# Mutating a minibinder against a DUF3368 domain-containing protein

Target, a DUF3368 domain-containing protein: MPVVSDSTPLIHLAKIDRLELLREFFGEIIIPEAVYRECVLEGGNSEDALAIKNAKWIKVEKISDEKLKRALMLELDEGESEAIVLAIERNAELILIDDYDGREVARALGLKVVGTIGILLKAKLLGKIKSLREELERLKATGFWLSEEFYERILKETGEL

Starting binder: MKKKKKKKKIKKIEKFLKKLEEFLEMLEKLVKEVEKKLEKAKKKGVKNGPELEKKLKELKEMISDVQDVLDFNEVVGIDELEEEEEE

Predicted structure:
Amino acid sequence: MPVVSDSTPLIHLAKIDRLELLREFFGEIIIPEAVYRECVLEGGNSEDALAIKNAKWIKVEKISDEKLKRALMLELDEGESEAIVLAIERNAELILIDDYDGREVARALGLKVVGTIGILLKAKLLGKIKSLREELERLKATGFWLSEEFYERILKETGEL
Amino acid sequence: MKKKKKKKKIKKIEKFLKKLEEFLEMLEKLVKEVEKKLEKAKKKGVKNGPELEKKLKELKEMISDVQDVLDFNEVVGIDELEEEEEE
Repeated sequence: MPVVSDSTPLIHLAKIDRLELLREFFGEIIIPEAVYRECVLEGGNSEDALAIKNAKWIKVEKISDEKLKRALMLELDEGESEAIVLAIERNAELILIDDYDGREVARALGLKVVGTIGILLKAKLLGKIKSLREELERLKATGFWLSEEFYERILKETGEL
Repeated sequence: MKKKKKKKKIKKIEKFLKKLEEFLEMLEKLVKEVEKKLEKAKKKGVKNGPELEKKLKELKEMISDVQDVLDFNEVVGIDELEEEEEE
């Protein structure tokens, strides 16, 4: 059962040098063409774009249902829309997506959803990272927003506060 | 030895997930409280509606984040995750 990703989890994990967590959890993941363009082609020579481009375990696939894509784009951006269509077409067990609206749409369509925070938290719980606090601080430095209350709660419960 | 360490880690993860479920229940209760205040504010025409809408959005986003972790655990069980971790 494949795992599909939107752009934001890839970009943010790459920016904090933790893209490899996705390989460790899922092995191979797939992304639609719109996500590849956002992460790699539009990222130019940035270190995160190069890391994503060079990740041979990330496969690019085309969607077929252009009508569903267009319907989803009434509320979501192109990358999110293609990722959801691809996840449906491939019977994905999981979609990686951070935007609240995209997560709600994916859940409404029967998909299971995880975001960047969930990946990092799971990595901490399994011992794949030593300090969740340090990873979350790096993530915040990339411009990723997260609630201070949620940040404090998960650090408290993982023993880092 | 290896089996005891694995069981202890699993129990620690299960305790964490239970606390996260309790946090989720608290957030859902807060959402209902804010929704009631928002309905009351709309009926009276009070200007604090935008502040309540913002708070509601923040609570719902936290609920979504907590649900992500709980859903991930359902996709890959604790026993399966621990085996992958040893790689």

All structures and outcomes here are model predictions, and experiments might show something different.

## F16H and F23M

What happens when two phenylalanines in binder helix 1 become histidine and methionine?

Result: The variant ranks lower than the starting design. Phe16 originally lies against the target's Leu121, Leu125, Glu157 and Thr158, and Phe23 against its Arg153. Polar histidine may suit those leucines poorly, but the variant cannot be placed reliably, and neither mutation can be singled out.

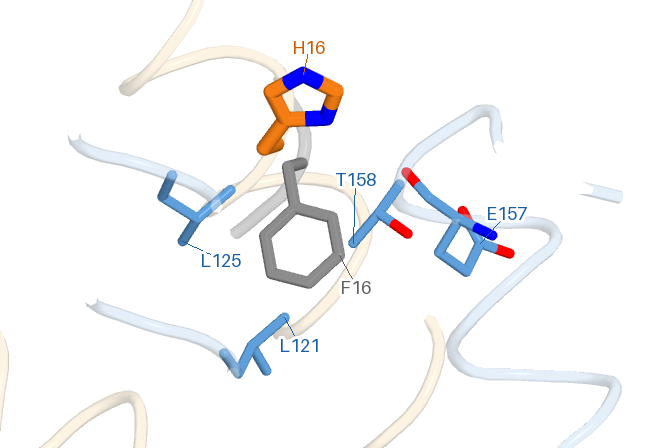
F16H near the target's Leu121, Leu125, Glu157 and Thr158, with the old side chain gray, the new one orange and target residues blue. In every panel, a dashed line is a polar contact in that particular model; the description keeps to bonds found in a majority of the models.

## M62I and E85A

How does a branched side chain in helix 2 fare alongside an alanine in helix 3?

Result: The ranking barely moves. Ile62 keeps methionine's contact with the target's Glu149 and adds Ser147 and Phe150, with no evident payoff. Binder position 85 stays off the interface.

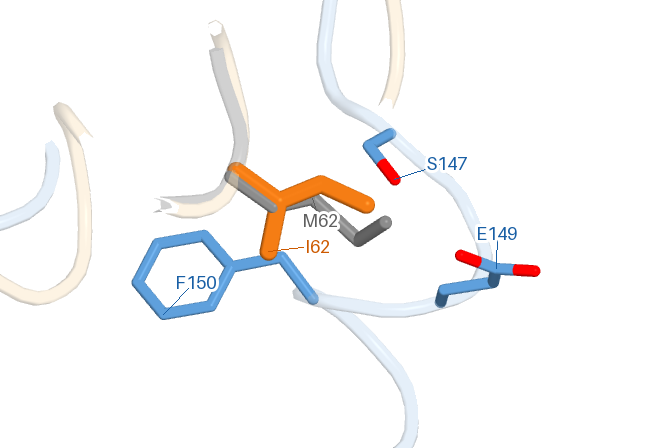
M62I beside the target's Ser147, Glu149 and Phe150.

## L81M

Does it matter if a leucine in helix 3 becomes methionine?

Result: Predicted binding is essentially unchanged. Both side chains rest on the target's Leu126, which seems to accept either nonpolar partner.

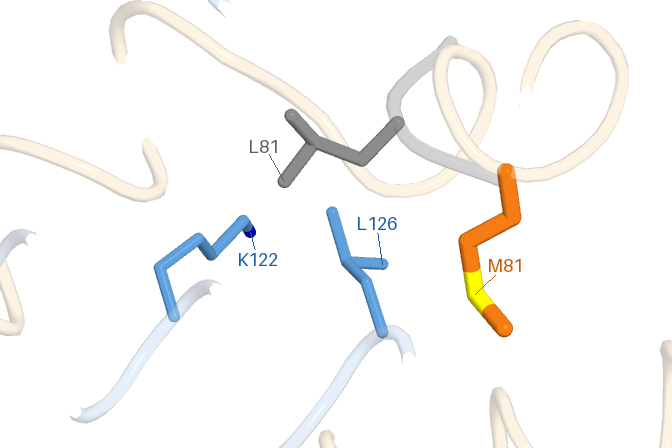
L81M with the target's Lys122 and Leu126.

## M62E, V75I and E85I

What follows from adding an acid to helix 2 and isoleucines to helices 2 and 3?

Result: This variant ranks level with the running best. Glu62 hydrogen-bonds to the target's Ser147 but sits near its like-charged Glu149. Ile75 keeps valine's contact with target Leu94 and trades Glu93 for Lys112 and Val114, while Ile85 makes no lasting contact. Binder Asp65 loses its salt bridge to target Arg103, so gains and losses may cancel.

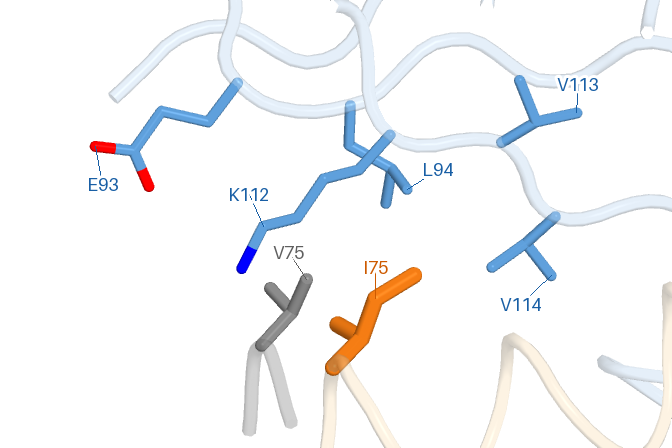
V75I among the target's Glu93, Leu94, Lys112 and Val114.

## N73K and E84T

How does the binder respond to lysine in helix 2 and threonine in helix 3?

Result: Predicted binding stays about the same. Lys73 gives up asparagine's hydrogen bond to the target's Lys122, as expected of two positive side chains. Glu84 only grazes target Lys128, and Thr84 has no steady partner. The binder shifts, drawing its Ile13 and Phe16 off target Leu125.

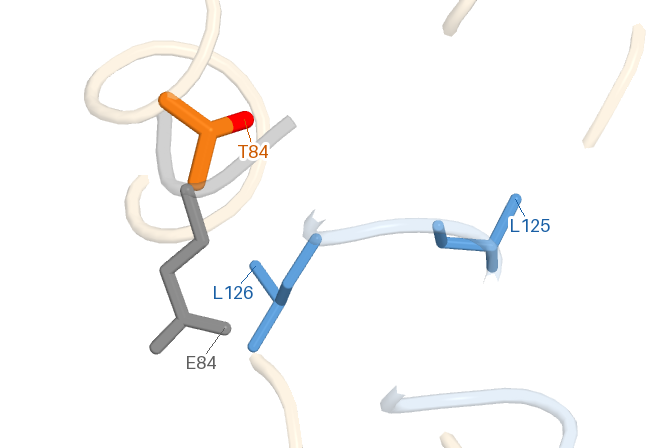
E84T near the target's Leu125 and Leu126, with the old binder overlaid on the new pose.

## F16L

What if leucine replaces this aromatic ring in helix 1?

Result: The rank holds steady. Leu16 retains only the target's Glu157, losing Leu121, Leu125 and Thr158. The ring's wider reach appears dispensable.

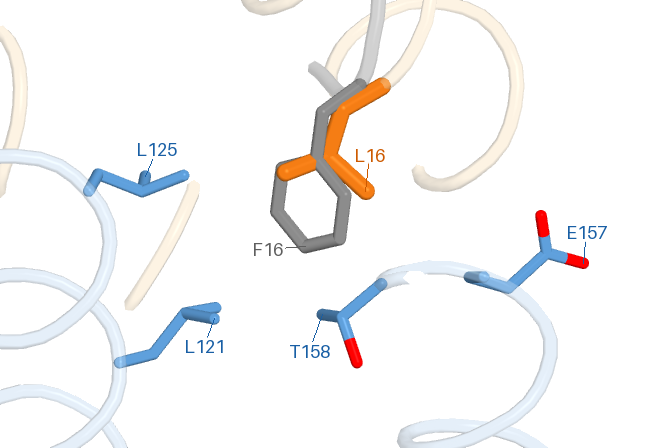
F16L with the target's Leu121, Leu125, Glu157 and Thr158.

## F72V

What does a much smaller side chain do late in helix 2?

Result: There is no real change in rank. Phe72 occupies a largely hydrophobic target pocket formed by Phe25, Phe26, Leu94, Val114, Ile119 and Lys122, whereas Val72 reaches only Lys122. Since so much contact goes without penalty, the ring may be an imperfect fit.

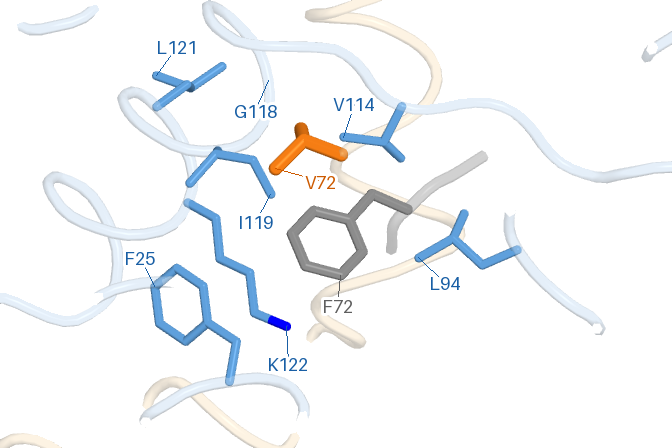
F72V amid the target's Phe25, Leu94, Val114, Ile119 and Lys122.

## F16M and E84L

How do methionine in helix 1 and leucine in helix 3 fare together?

Result: The pair leaves predicted binding much as it is. Met16 keeps phenylalanine's target partners except Leu121, and Leu84 gains a nonpolar contact with target Leu126. The starting design remains the running best.

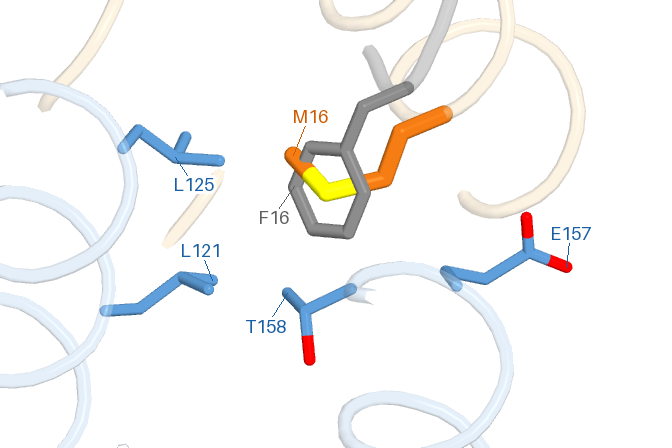
F16M with the target's Leu121, Leu125, Glu157 and Thr158.

## F72M

What does a long, unbranched side chain do late in helix 2?

Result: Predicted binding is far stronger, and F72M enters the running best. Met72 keeps the target's Phe25, Phe26, Val114, Ile119 and Lys122, exchanging Leu94 for Gly118. Flexible methionine plausibly follows the pocket's shape where phenylalanine is too rigid and valine too short. Binder Lys19 also gains a salt bridge to target Glu157, but it does so with Val72 too, making that a less likely cause.

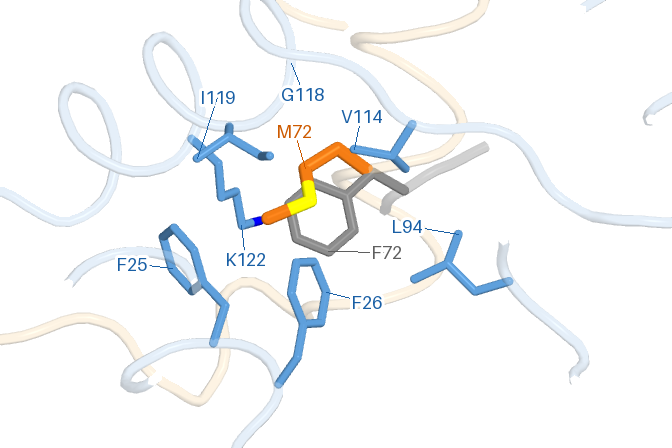
F72M amid the target's Phe25, Phe26, Val114, Gly118, Ile119 and Lys122.

## L30R and L81I

What comes of an arginine in helix 1 paired with an isoleucine in helix 3?

Result: The variant ranks higher, and both mutations carry forward. Leu30 has no regular target partner, but the longer, positive Arg30 forms a salt bridge with the target's Glu149. Ile81 rests on target Leu126 as leucine does, and binder Lys19 loses its salt bridge. The new charge pair is the likelier contributor, though neither mutation is tested alone.

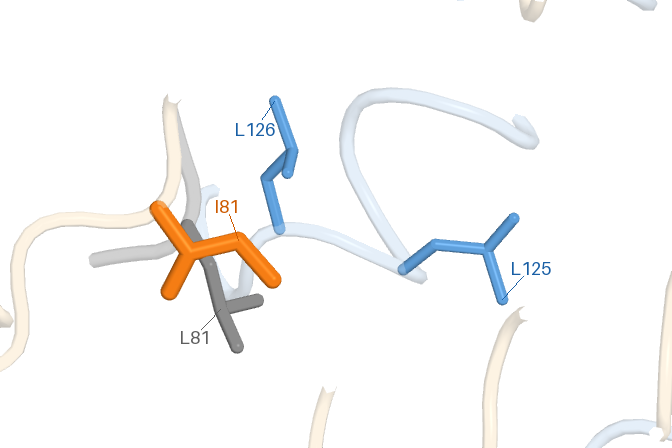
L81I beside the target's Leu125 and Leu126.

## F23Y and N73E

What is the effect of adding a hydroxyl in helix 1 and a negative charge in helix 2?

Result: Predicted binding is far weaker, so neither mutation is kept. Tyr23 stays on the target's Arg153 and turns a contact with Glu149 into a hydrogen bond. Glu73 replaces asparagine's hydrogen bond to target Lys122 with a salt bridge. Both look favorable and do not explain the drop. Binder Met72 loses touch with target Gly118, possibly reflecting a disturbed pocket fit.

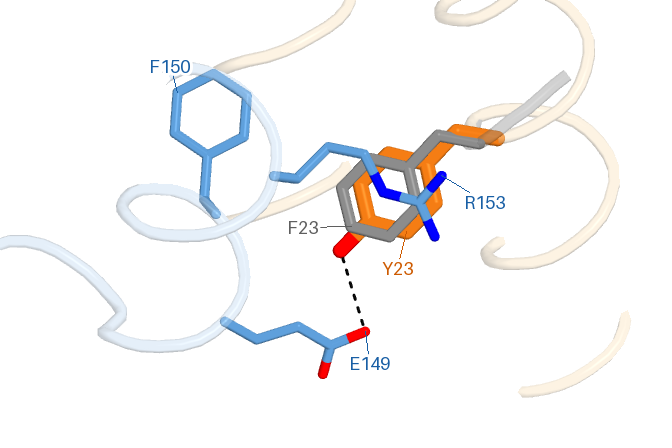
F23Y near the target's Glu149, Phe150 and Arg153.

## K4E, L20M and E84H

How do a charge reversal and a methionine in helix 1 combine with a histidine in helix 3?

Result: Together they rank higher and join the running best. Leu20 only brushes the target's Ile154, whereas Met20 lies against Arg153 and Glu157, probably along their nonpolar stems. Binder position 4 stays off the interface, and His84, replacing an unengaged glutamate, just grazes target Glu24. Met20 offers the clearest explanation, but its share cannot be separated.

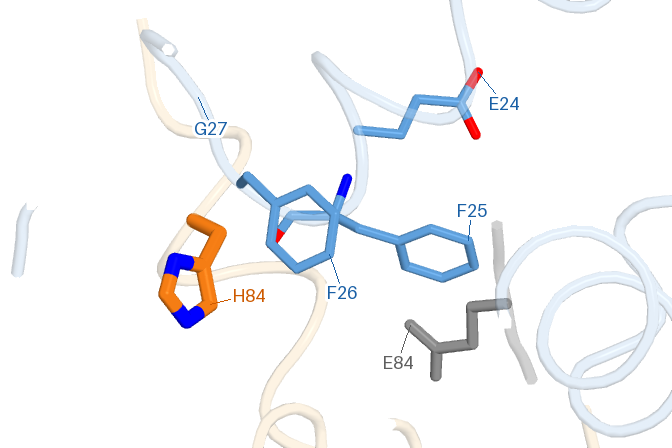
E84H near the target's Glu24, Phe25 and Phe26, with the old binder overlaid on the new pose.

## K57R

Does exchanging one positive side chain for another in helix 2 matter?

Result: It makes little difference to the rank. Unlike lysine, Arg57 engages the target, leaning on Tyr100 and forming a salt bridge with Asp101. Exposure to water may limit what that pair is worth.

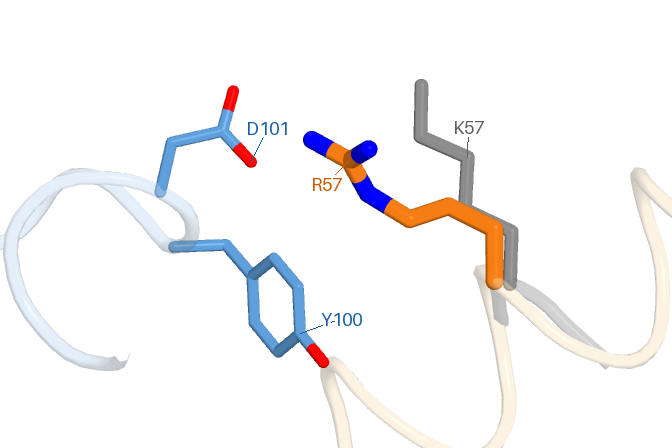
K57R beside the target's Tyr100 and Asp101.

## F23Y and D65W

What happens with tyrosine in helix 1 and a bulky tryptophan in helix 2?

Result: This combination ranks lower and is set aside. Tyr23 keeps the target's Arg153, adds Phe150 and hydrogen-bonds to Glu149. Trp65 spreads over target Trp145, Leu146, Ser147 and Phe150 but forfeits aspartate's salt bridge to Arg103. Binder Asp68 also loses its hydrogen bond to the target's Gly118 backbone, suggesting that the added bulk unsettles nearby polar contacts.

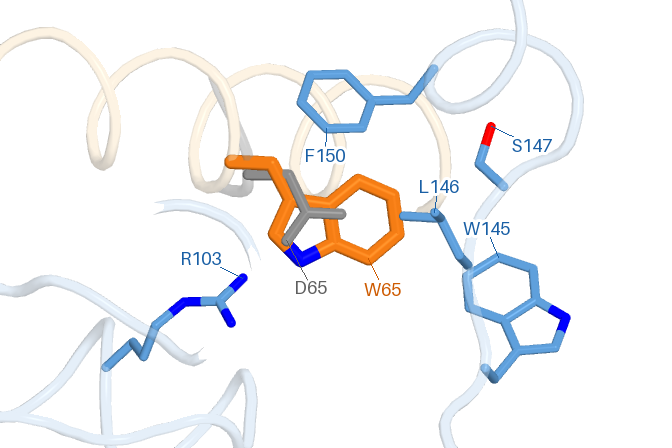
D65W among the target's Arg103, Trp145, Leu146, Ser147 and Phe150.

## F23Y and K60Q

How does the same tyrosine fare with a neutral glutamine in helix 2?

Result: Predicted binding is on a par with the running best, which stays in place. Tyr23 again adds the target's Glu149 and Phe150, and Gln60 lies on target Tyr100 just as lysine does. Tyrosine thus seems tolerated, pointing to N73E and D65W as the likelier causes of the earlier drops.

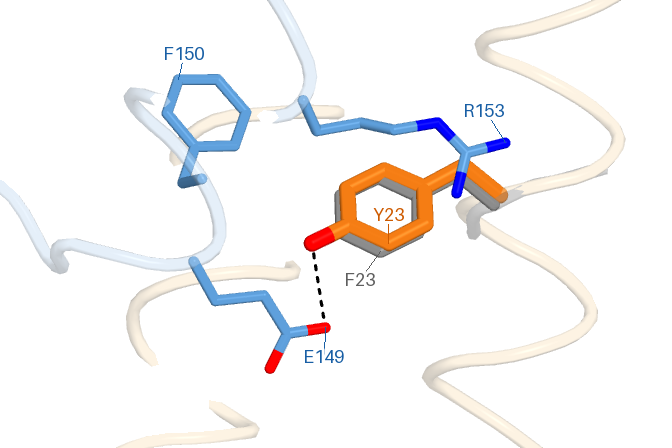
F23Y with the target's Glu149, Phe150 and Arg153.

## What this target wants from a binder

The best design carries K4E, L20M, L30R, F72M, L81I and E84H. It ranks far above the start, with a confidently predicted interface.

Its sequence: MKKEKKKKKIKKIEKFLKKMEEFLEMLEKRVKEVEKKLEKAKKKGVKNGPELEKKLKELKEMISDVQDVLDMNEVVGIDEIEEHEEE

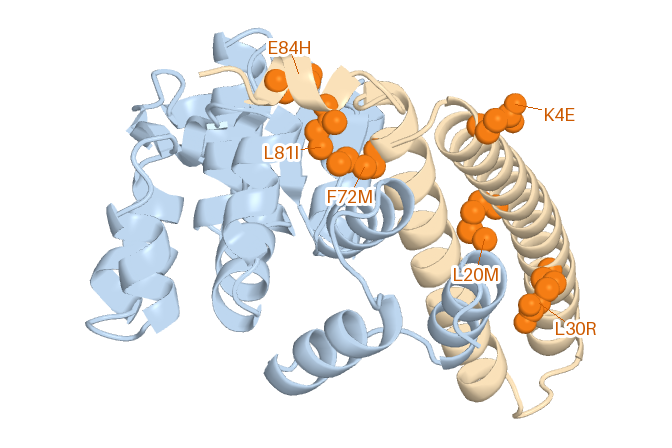
The final complex, with the target pale blue, the binder pale orange and side chains that differ from the start as orange spheres.

Above all, the predictions favor a long, flexible, nonpolar side chain at binder position 72, where methionine enters the target's pocket around Phe25, Phe26 and Ile119. With less certainty, they favor Arg30 opposite target Glu149 and Met20 against target Arg153 and Glu157.

The favored design keeps small polar residues in helix 2: Ser64, Asp65 and Asp68 meet target Arg103, with Ser64 also bonding to Arg107 and Asp68 to the backbone of Gly115 and Gly118. Binder positions 16 and 81 meet target leucines and accept several nonpolar side chains, while position 23 takes phenylalanine or tyrosine.

The predictions argue against combining His16 with Met23 and, by inference, against glutamate at 73 or tryptophan at 65. Extra contacts alone often leave the rank unchanged, so fit appears to matter more than coverage.